Interviewer: The target is a POPDC1-3 domain-containing protein from Neoptera: MLMNMAQVFHILYQLRPVKFDPELEEVYHTLFEPFKLNRLQFKRMVGADFAQIMSLHAGEAYAVQNLTRTDRLGLLLSGKVNVLSDNQFLHPILPCEFLDSPEFESSRNTVDDKFKVSIVAASTCRYLYWQRSALEYLFVKDNYIATLLTTLIARDIATKLYAMNNKIVTAKGSHLDIRLPSITSSLTSGESTNPQFGQKRLTEVSSKQYEVILTRVIYNSG

The starting minibinder has 65 residues: SEKEKKEKKKIRLNELAKRVYEAMKEEIYDYYAKNGPDKEKMEKSLKALKLEDVREQLKNFGWFD

The two are predicted to dock like this:
């Protein structure tokens, strides 16, 4: 009897929640918990074996257009970042958004793949990054992490496209409005000027949408 | 070879465009789930969103040059 109770307490102690810094807790809650990634899997993914945390002062660049090569994936933890092309502002990047999702997806470790935009801190920032090789290893080791990250990257790119193109004009000059009027009004009148409806909707819709979204992603990516 | 690199980039562009297109559709569904159903407006938005336009936008930013 006493041995059984001690065994139960030992098991419960080993299952206790893993703790993260406040910034990483926010990332987990916002991006990964809705998809039922457990805290131990998250700890491994963001741990020092695979990822690093870095800082930027205001005005420092994460990437410089046509100079910085693409070899990693960055995720903003705190602060604000501006994306520029030819010195024209394109869109901001806010915490829990990827810094370079389009460049990560377009590049496959060639020396000719350089950033097509500059990515510059607008305030003091902290960010997490993975080298491409680290992510490829994680993807081989854990297919669920692979599916989840590729889904989050695609959603991040969708958000960036909406931010850069309030009205999309095709190469033939035809007009495409892929934004809803009420979405645009909400984003422009909110505290954020960034279209966050992709990330915000996923976290705000509720847990009952998680299984549907994940199932669609697995089916469509297979 | 340059031909082989170009073919691989074209394949990656097409694969990414599909994933981004599906993500954009999900955002439209989620918007109307949160902000009140309006089936007519939702269907209009879904019909306006075309995979070819997503692919063209990704191409126009030069990421796959």
């Amino acid at each position: 009897m006493l041995m059984n109770m001690a065994q139960v307490f030992h098991i419960l102690y080993q299952l206790r929640p893993v703790k993260f810094d406040p910034e990483l807790e926010e990332v987990y809650h916002t991006l990964f918990e809705p998809f039922k990634l457990n805290r131990l899997q998250f700890k491994r993914m963001v741990g020092a074996d695979f990822a690093q945390i870095m800082s930027l002062h205001a005005g420092e660049a994460y990437a410089v257009q046509n100079l910085t090569r693409t070899d990693r994936l960055g995720l903003l933890l705190s602060g604000k970042v501006n994306v520029l092309s030819d010195n024209q502002f394109l869109h901001p990047i806010l915490p829990c958004e990827f810094l370079d999702s389009p460049e990560f997806e377009s590049s496959r470790n060639t020396v000719d793949d350089k950033f097509k935009v500059s990515i510059v801190a607008a305030s003091t920032c902290r960010y997490l990054y993975w080298q491409r090789s680290a992510l490829e290893y994680l993807f081989v080791k854990d297919n669920y992490i692979a599916t989840l990250l590729t889904t989050l990257i695609a959603r991040d790119i969708a958000t960036k496209l909406y931010a850069m193109n309030n009205k999309i004009v095709t190469a033939k000059g035809s007009h495409l409005d892929i934004r809803l009027p009420s979405i645009t009004s909400s984003l422009t009148s909110g505290e954020s000027t960034n279209p966050q409806f992709g990330q915000k909707r996923l976290t705000e819709v509720s847990s009952k949408q998680y299984e549907v979204i994940l199932t669609r992603v697995i089916y469509n990516s297979g | 070879s340059e031909k082989e690199k170009k073919e691989k980039k074209k394949i990656r562009l097409n694969e990414l465009a599909k994933r981004v297109y599906e993500a954009m559709k999900e955002e439209i569904y989620d918007y109307y789930a949160k902000n009140g159903p309006d089936k007519e407006k939702m269907e209009k938005s879904l019909k306006a969103l075309k995979l070819e336009d997503v692919r063209e936008q990704l191409k126009n930013f030069g990421w796959f040059d």

Where do they meet?

Designer: Mainly along target helices around E105 and from T150 to N165, where a hydrophobic patch is bordered by charges. Residues numbered above 100 are the target's, and the rest are the binder's. All structures and outcomes here are computed predictions of the interface, not measurements.

Interviewer: What does K9R do?

Designer: K9 forms a salt bridge with target D113. Computed binding is about level after the edit, so the starting design remains the parent sequence, our best so far. Arginine finds no lasting partner, suggesting this bridge is dispensable.

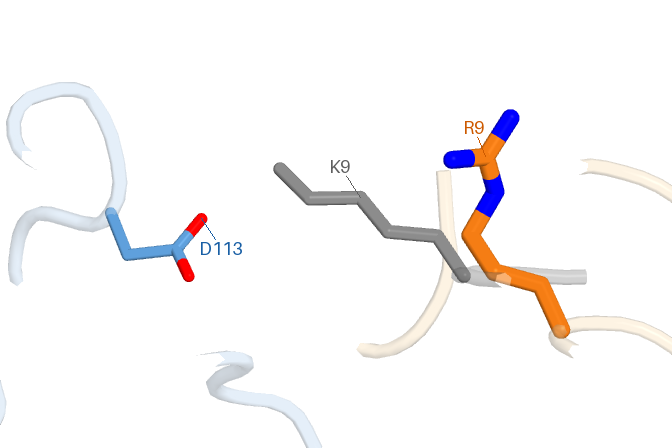
K9R near target D113, with the old side chain gray, the new one orange and target residues blue. Dashes in these pictures mark polar contacts in a single prediction; some don't hold up in repeat predictions, and the text doesn't count them.

Interviewer: And F61A?

Designer: F61, in helix 3, rests against target L161 and M164. The modelled interface improves, and F61A joins the parent sequence. Alanine only grazes those residues, while the binder shifts and W63 reaches L161. Removing the ring may let the tryptophan settle better.

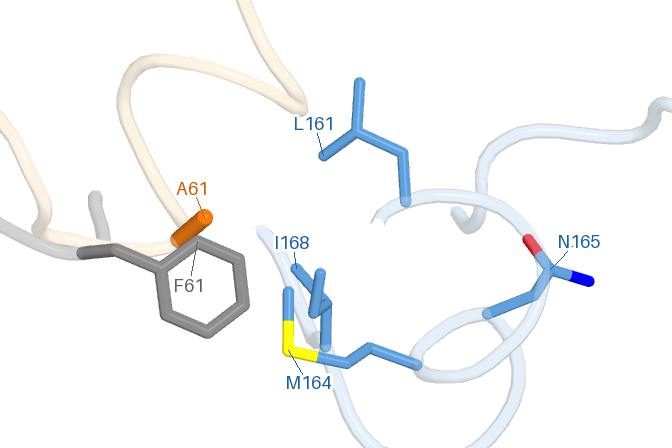
F61A beside target L161 and M164.

Interviewer: What about R12Y with W63I?

Designer: R12, in helix 1, hydrogen-bonds to the target backbone at S106 and R108. Loop residue W63 touches P102, L161 and M164 and hydrogen-bonds to E103. Computed binding goes down sharply. Y12 merely leans on R108, while I63 keeps only P102 and a backbone hydrogen bond to S106. Lost hydrogen bonds and burial probably matter, but either edit could be responsible.

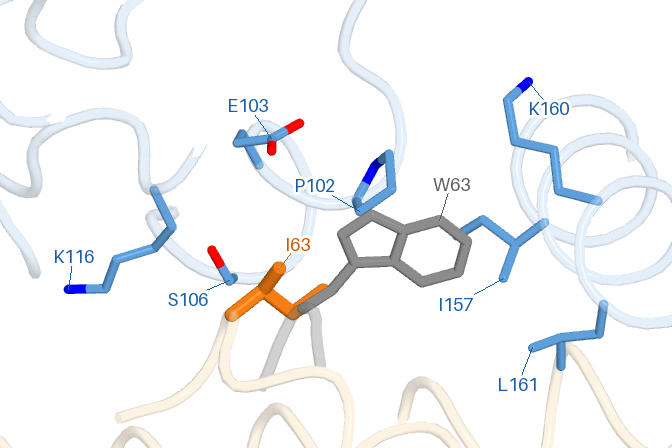
W63I among target P102, E103, S106 and L161.

Interviewer: How do L16A and L58F fare?

Designer: L16, in helix 1, touches target E105 and I157, and L58, in helix 3, touches L161. The predicted effect is negative. A16 loses I157, which F58 picks up, and W63 loses its hydrogen bonds. The bulkier ring may nudge the binder out of position.

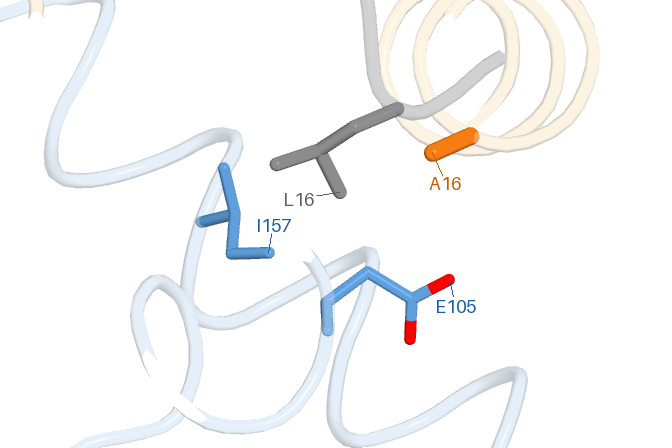
L16A beside target E105 and I157.

Interviewer: And E27Y with K34E?

Designer: Both helix 1 residues form salt bridges, E27 with target R155 and K34 with E204. Computed binding hardly changes, so neither edit is kept. Y27 lies against P181, R201 and L202, and E34 pairs with K200, perhaps an even exchange.

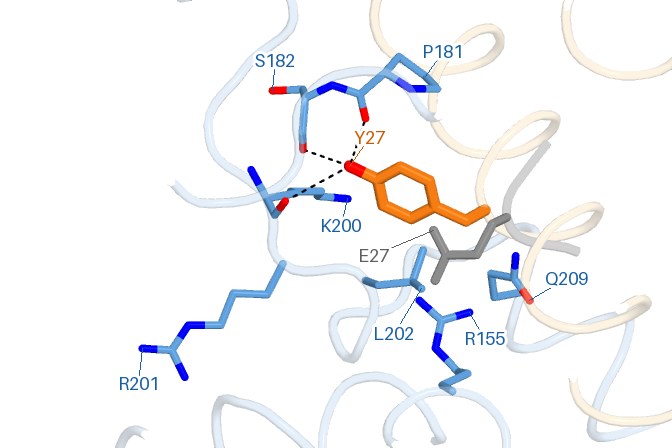
E27Y with target R155, P181, R201 and L202.

Interviewer: What happens with V20A and D65W?

Designer: V20, in helix 1, sits against target I157 and A158, while terminal D65 brushes K116. The pair is predicted to destabilize the complex severely. The binder cannot be placed reliably, so its new contacts are unknown. Shrinking a central hydrophobic residue is a plausible cause, though the tryptophan may contribute.

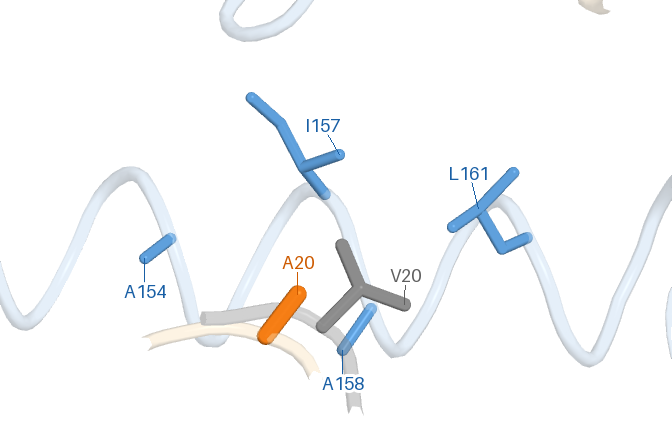
V20A near target A154, I157, A158 and L161.

Interviewer: What about E26I and L49F?

Designer: E26, in helix 1, forms a salt bridge with target R216, and loop residue L49 has no consistent partner. The modelled interface deteriorates. F49 reaches L180, but I26 loses contact and W63 loses its hydrogen bond to E103. The new packing may not repay those losses.

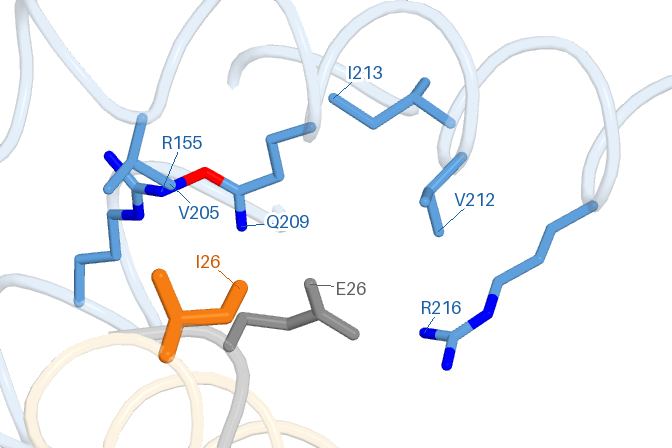
E26I near target I213 and R216.

Interviewer: And L49F paired with Q57F?

Designer: L49 again starts without a partner, and Q57, in helix 3, skims target L161 and I168. The predicted effect is strongly negative. F57 packs against both, F49 holds no contact, and the binder shifts. These contacts don't explain the drop.

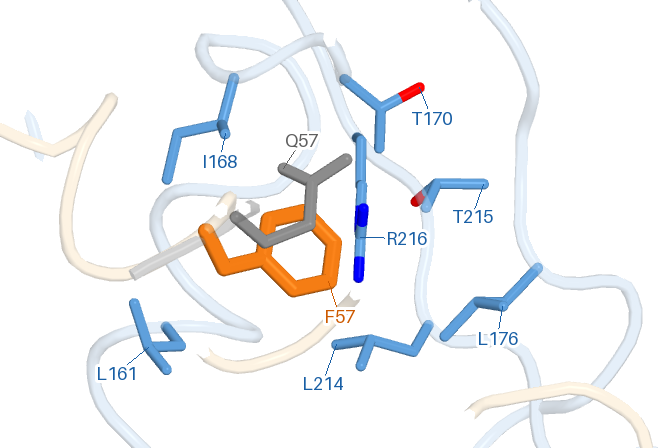
Q57F beside target L161 and I168.

Interviewer: How about D30E with L58Q?

Designer: D30, in helix 1, pairs with target R155, and L58 touches L161. Computed binding goes down steeply, and no dependable placement emerges. A polar glutamine may suit the hydrophobic patch poorly, or the longer acid may misalign the bridge.

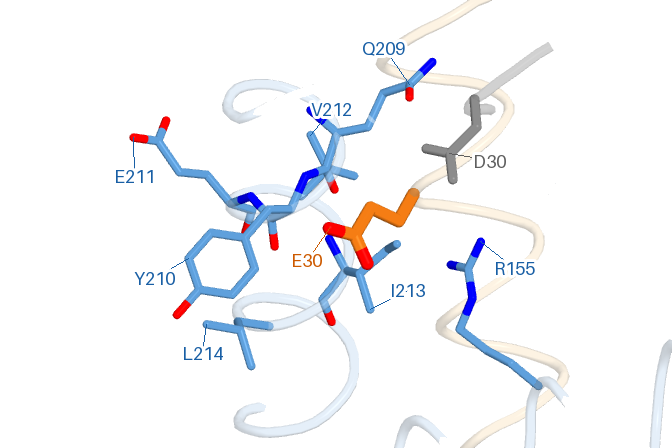
D30E near target R155, with the variant laid onto the parent sequence's pose.

Interviewer: What do R19N and D65T do?

Designer: R19, in helix 1, bridges to target E105 and hydrogen-bonds to the T150 backbone, while D65 grazes K116. The predicted effect is neutral, and the parent sequence stays. N19 only brushes T150 and A154, and T65 still grazes K116. V20 gains A154, possibly compensating.

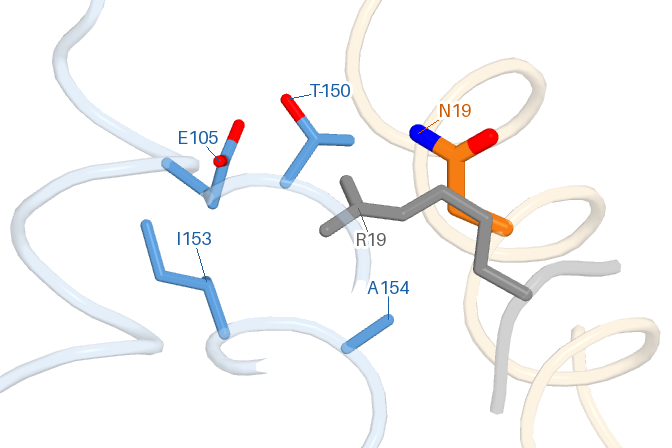
R19N with target E105, T150 and A154.

Interviewer: And L16V with Y31E?

Designer: L16 touches target E105 and I157, and Y31, further along helix 1, rests on P181. Computed binding goes up, and both edits enter the parent sequence. V16 keeps only E105 and E31 has no regular partner, but K9 and R12 gain contacts with S106. Helix 1 may seat better, though neither edit is isolated.

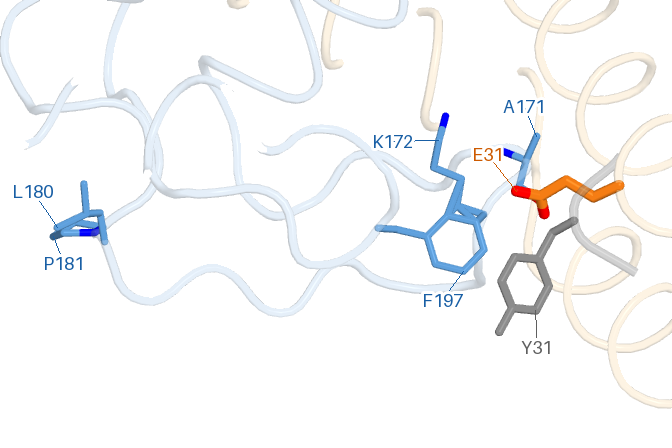
Y31E near target L180 and P181.

Interviewer: What about E27K and A61L?

Designer: E27 now just skims target R155, as A61 does L161 and M164. The pair is predicted to destabilize the complex. K27 hydrogen-bonds to T159, L61 meets M164, and W63 trades K160 for K116. Positive charge near R155, or renewed bulk at 61, could be the cost.

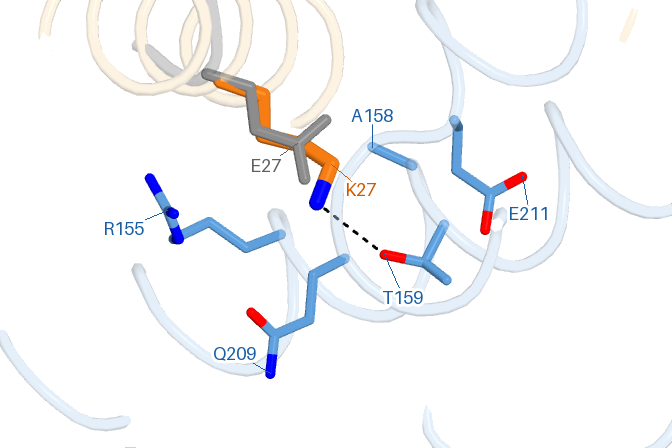
E27K near target R155 and T159, with the old binder laid onto the new pose.

Interviewer: What does Q57M do alone?

Designer: Q57 now hydrogen-bonds to target N165. The modelled interface is about as good with methionine, so glutamine stays. M57 lies against L161, apparently swapping a polar contact for comparable hydrophobic packing.

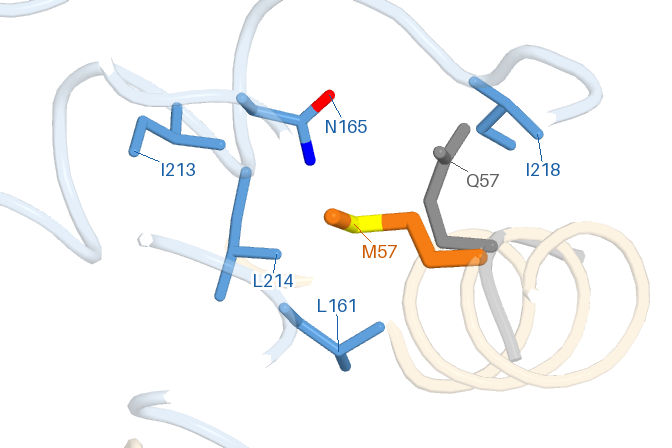
Q57M near target L161 and N165, with the old binder laid onto the new pose.

Interviewer: And D53T with K59I?

Designer: Neither helix 3 residue consistently touches the target. Computed binding holds steady, and the edits are left behind. The replacements make no lasting contact either, which probably explains it.

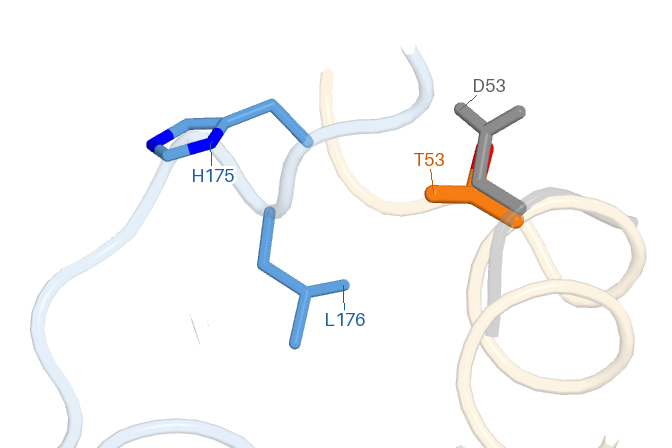
D53T near target H175 and L176, with the old binder laid onto the new pose.

Interviewer: How does the trial of L49Q and D65E go?

Designer: L49 lacks a firm contact, and D65 brushes target K116. The modelled interface deteriorates. Q49 grazes Y162 and L176, and E65 stays near K116. Q57 loses N165 and W63 loses K160, so the harm may come indirectly, through a shifted binder.

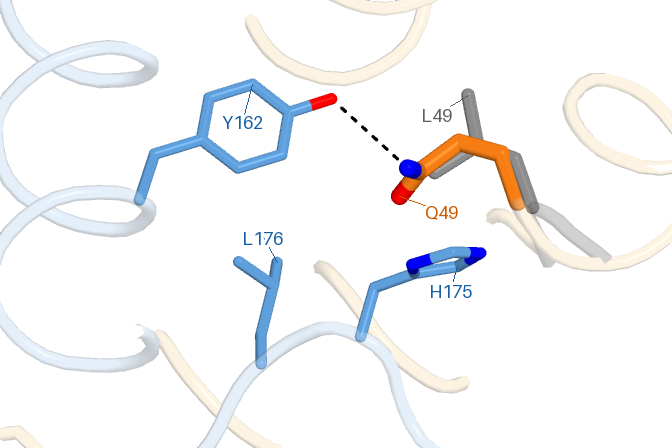
L49Q near target Y162 and L176, with the old binder laid onto the new pose.

Interviewer: And E27D with E31Y?

Designer: E27 only skims target R155, and E31 has no stable partner. These edits are predicted to stabilize the complex, and both are kept. D27 forms a salt bridge with R155 and hydrogen-bonds to Y162, while L49 meets I178. The restored Y31 holds no contact, so the shorter acid's fit is the likelier explanation, though it is never tested alone.

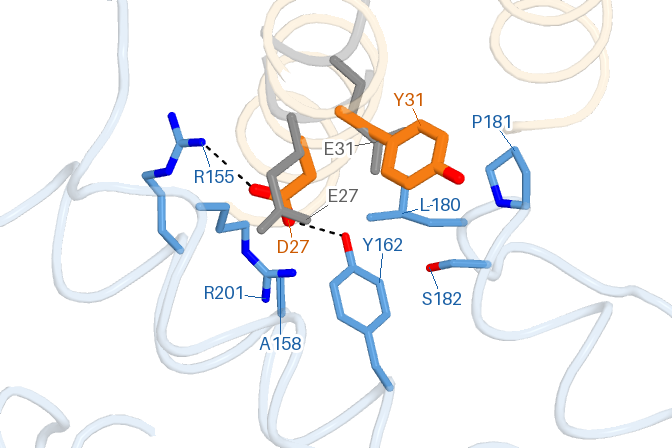
E27D and E31Y near target R155, Y162 and P181, with the old binder laid onto the new pose.

Interviewer: Which design comes out best?

Designer: The one carrying L16V, E27D and F61A, with a confidently modelled interface and computed binding far above the start: SEKEKKEKKKIRLNEVAKRVYEAMKEDIYDYYAKNGPDKEKMEKSLKALKLEDVREQLKNAGWFD

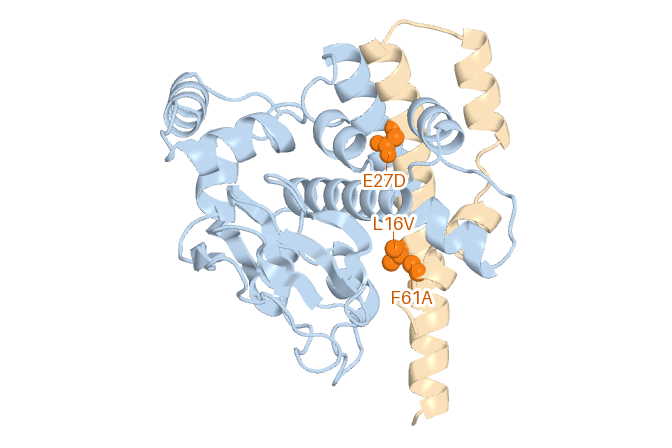
The whole final complex, target pale blue and binder pale orange, with side chains that differ from the start as orange spheres.

Interviewer: What does this target want from a binder?

Designer: The predictions favor a hydrophobic center, with binder V20, A23 and M24 against the target helix from A154 to Y162. They also favor tryptophan at 63, which packs among P102, L161 and M164 while hydrogen-bonding to E103. Nearby, smaller side chains can suit: alanine at 61 is the clearest case, and valine at 16 has support from a paired edit.

Around that center, the preferred design sets acidic E26, D27 and D30 against target R216 and R155, and basic K5, K9, R12 and R19 against D113 and E105, although positions 9 and 19 tolerate substitution.

The predictions discourage shrinking V20 or W63, replacing R12, E26, L49 or L58, and placing lysine at 27, phenylalanine at 57 or bulk at 61. Apart from position 61, those warnings rest on paired edits, so each remains tentative.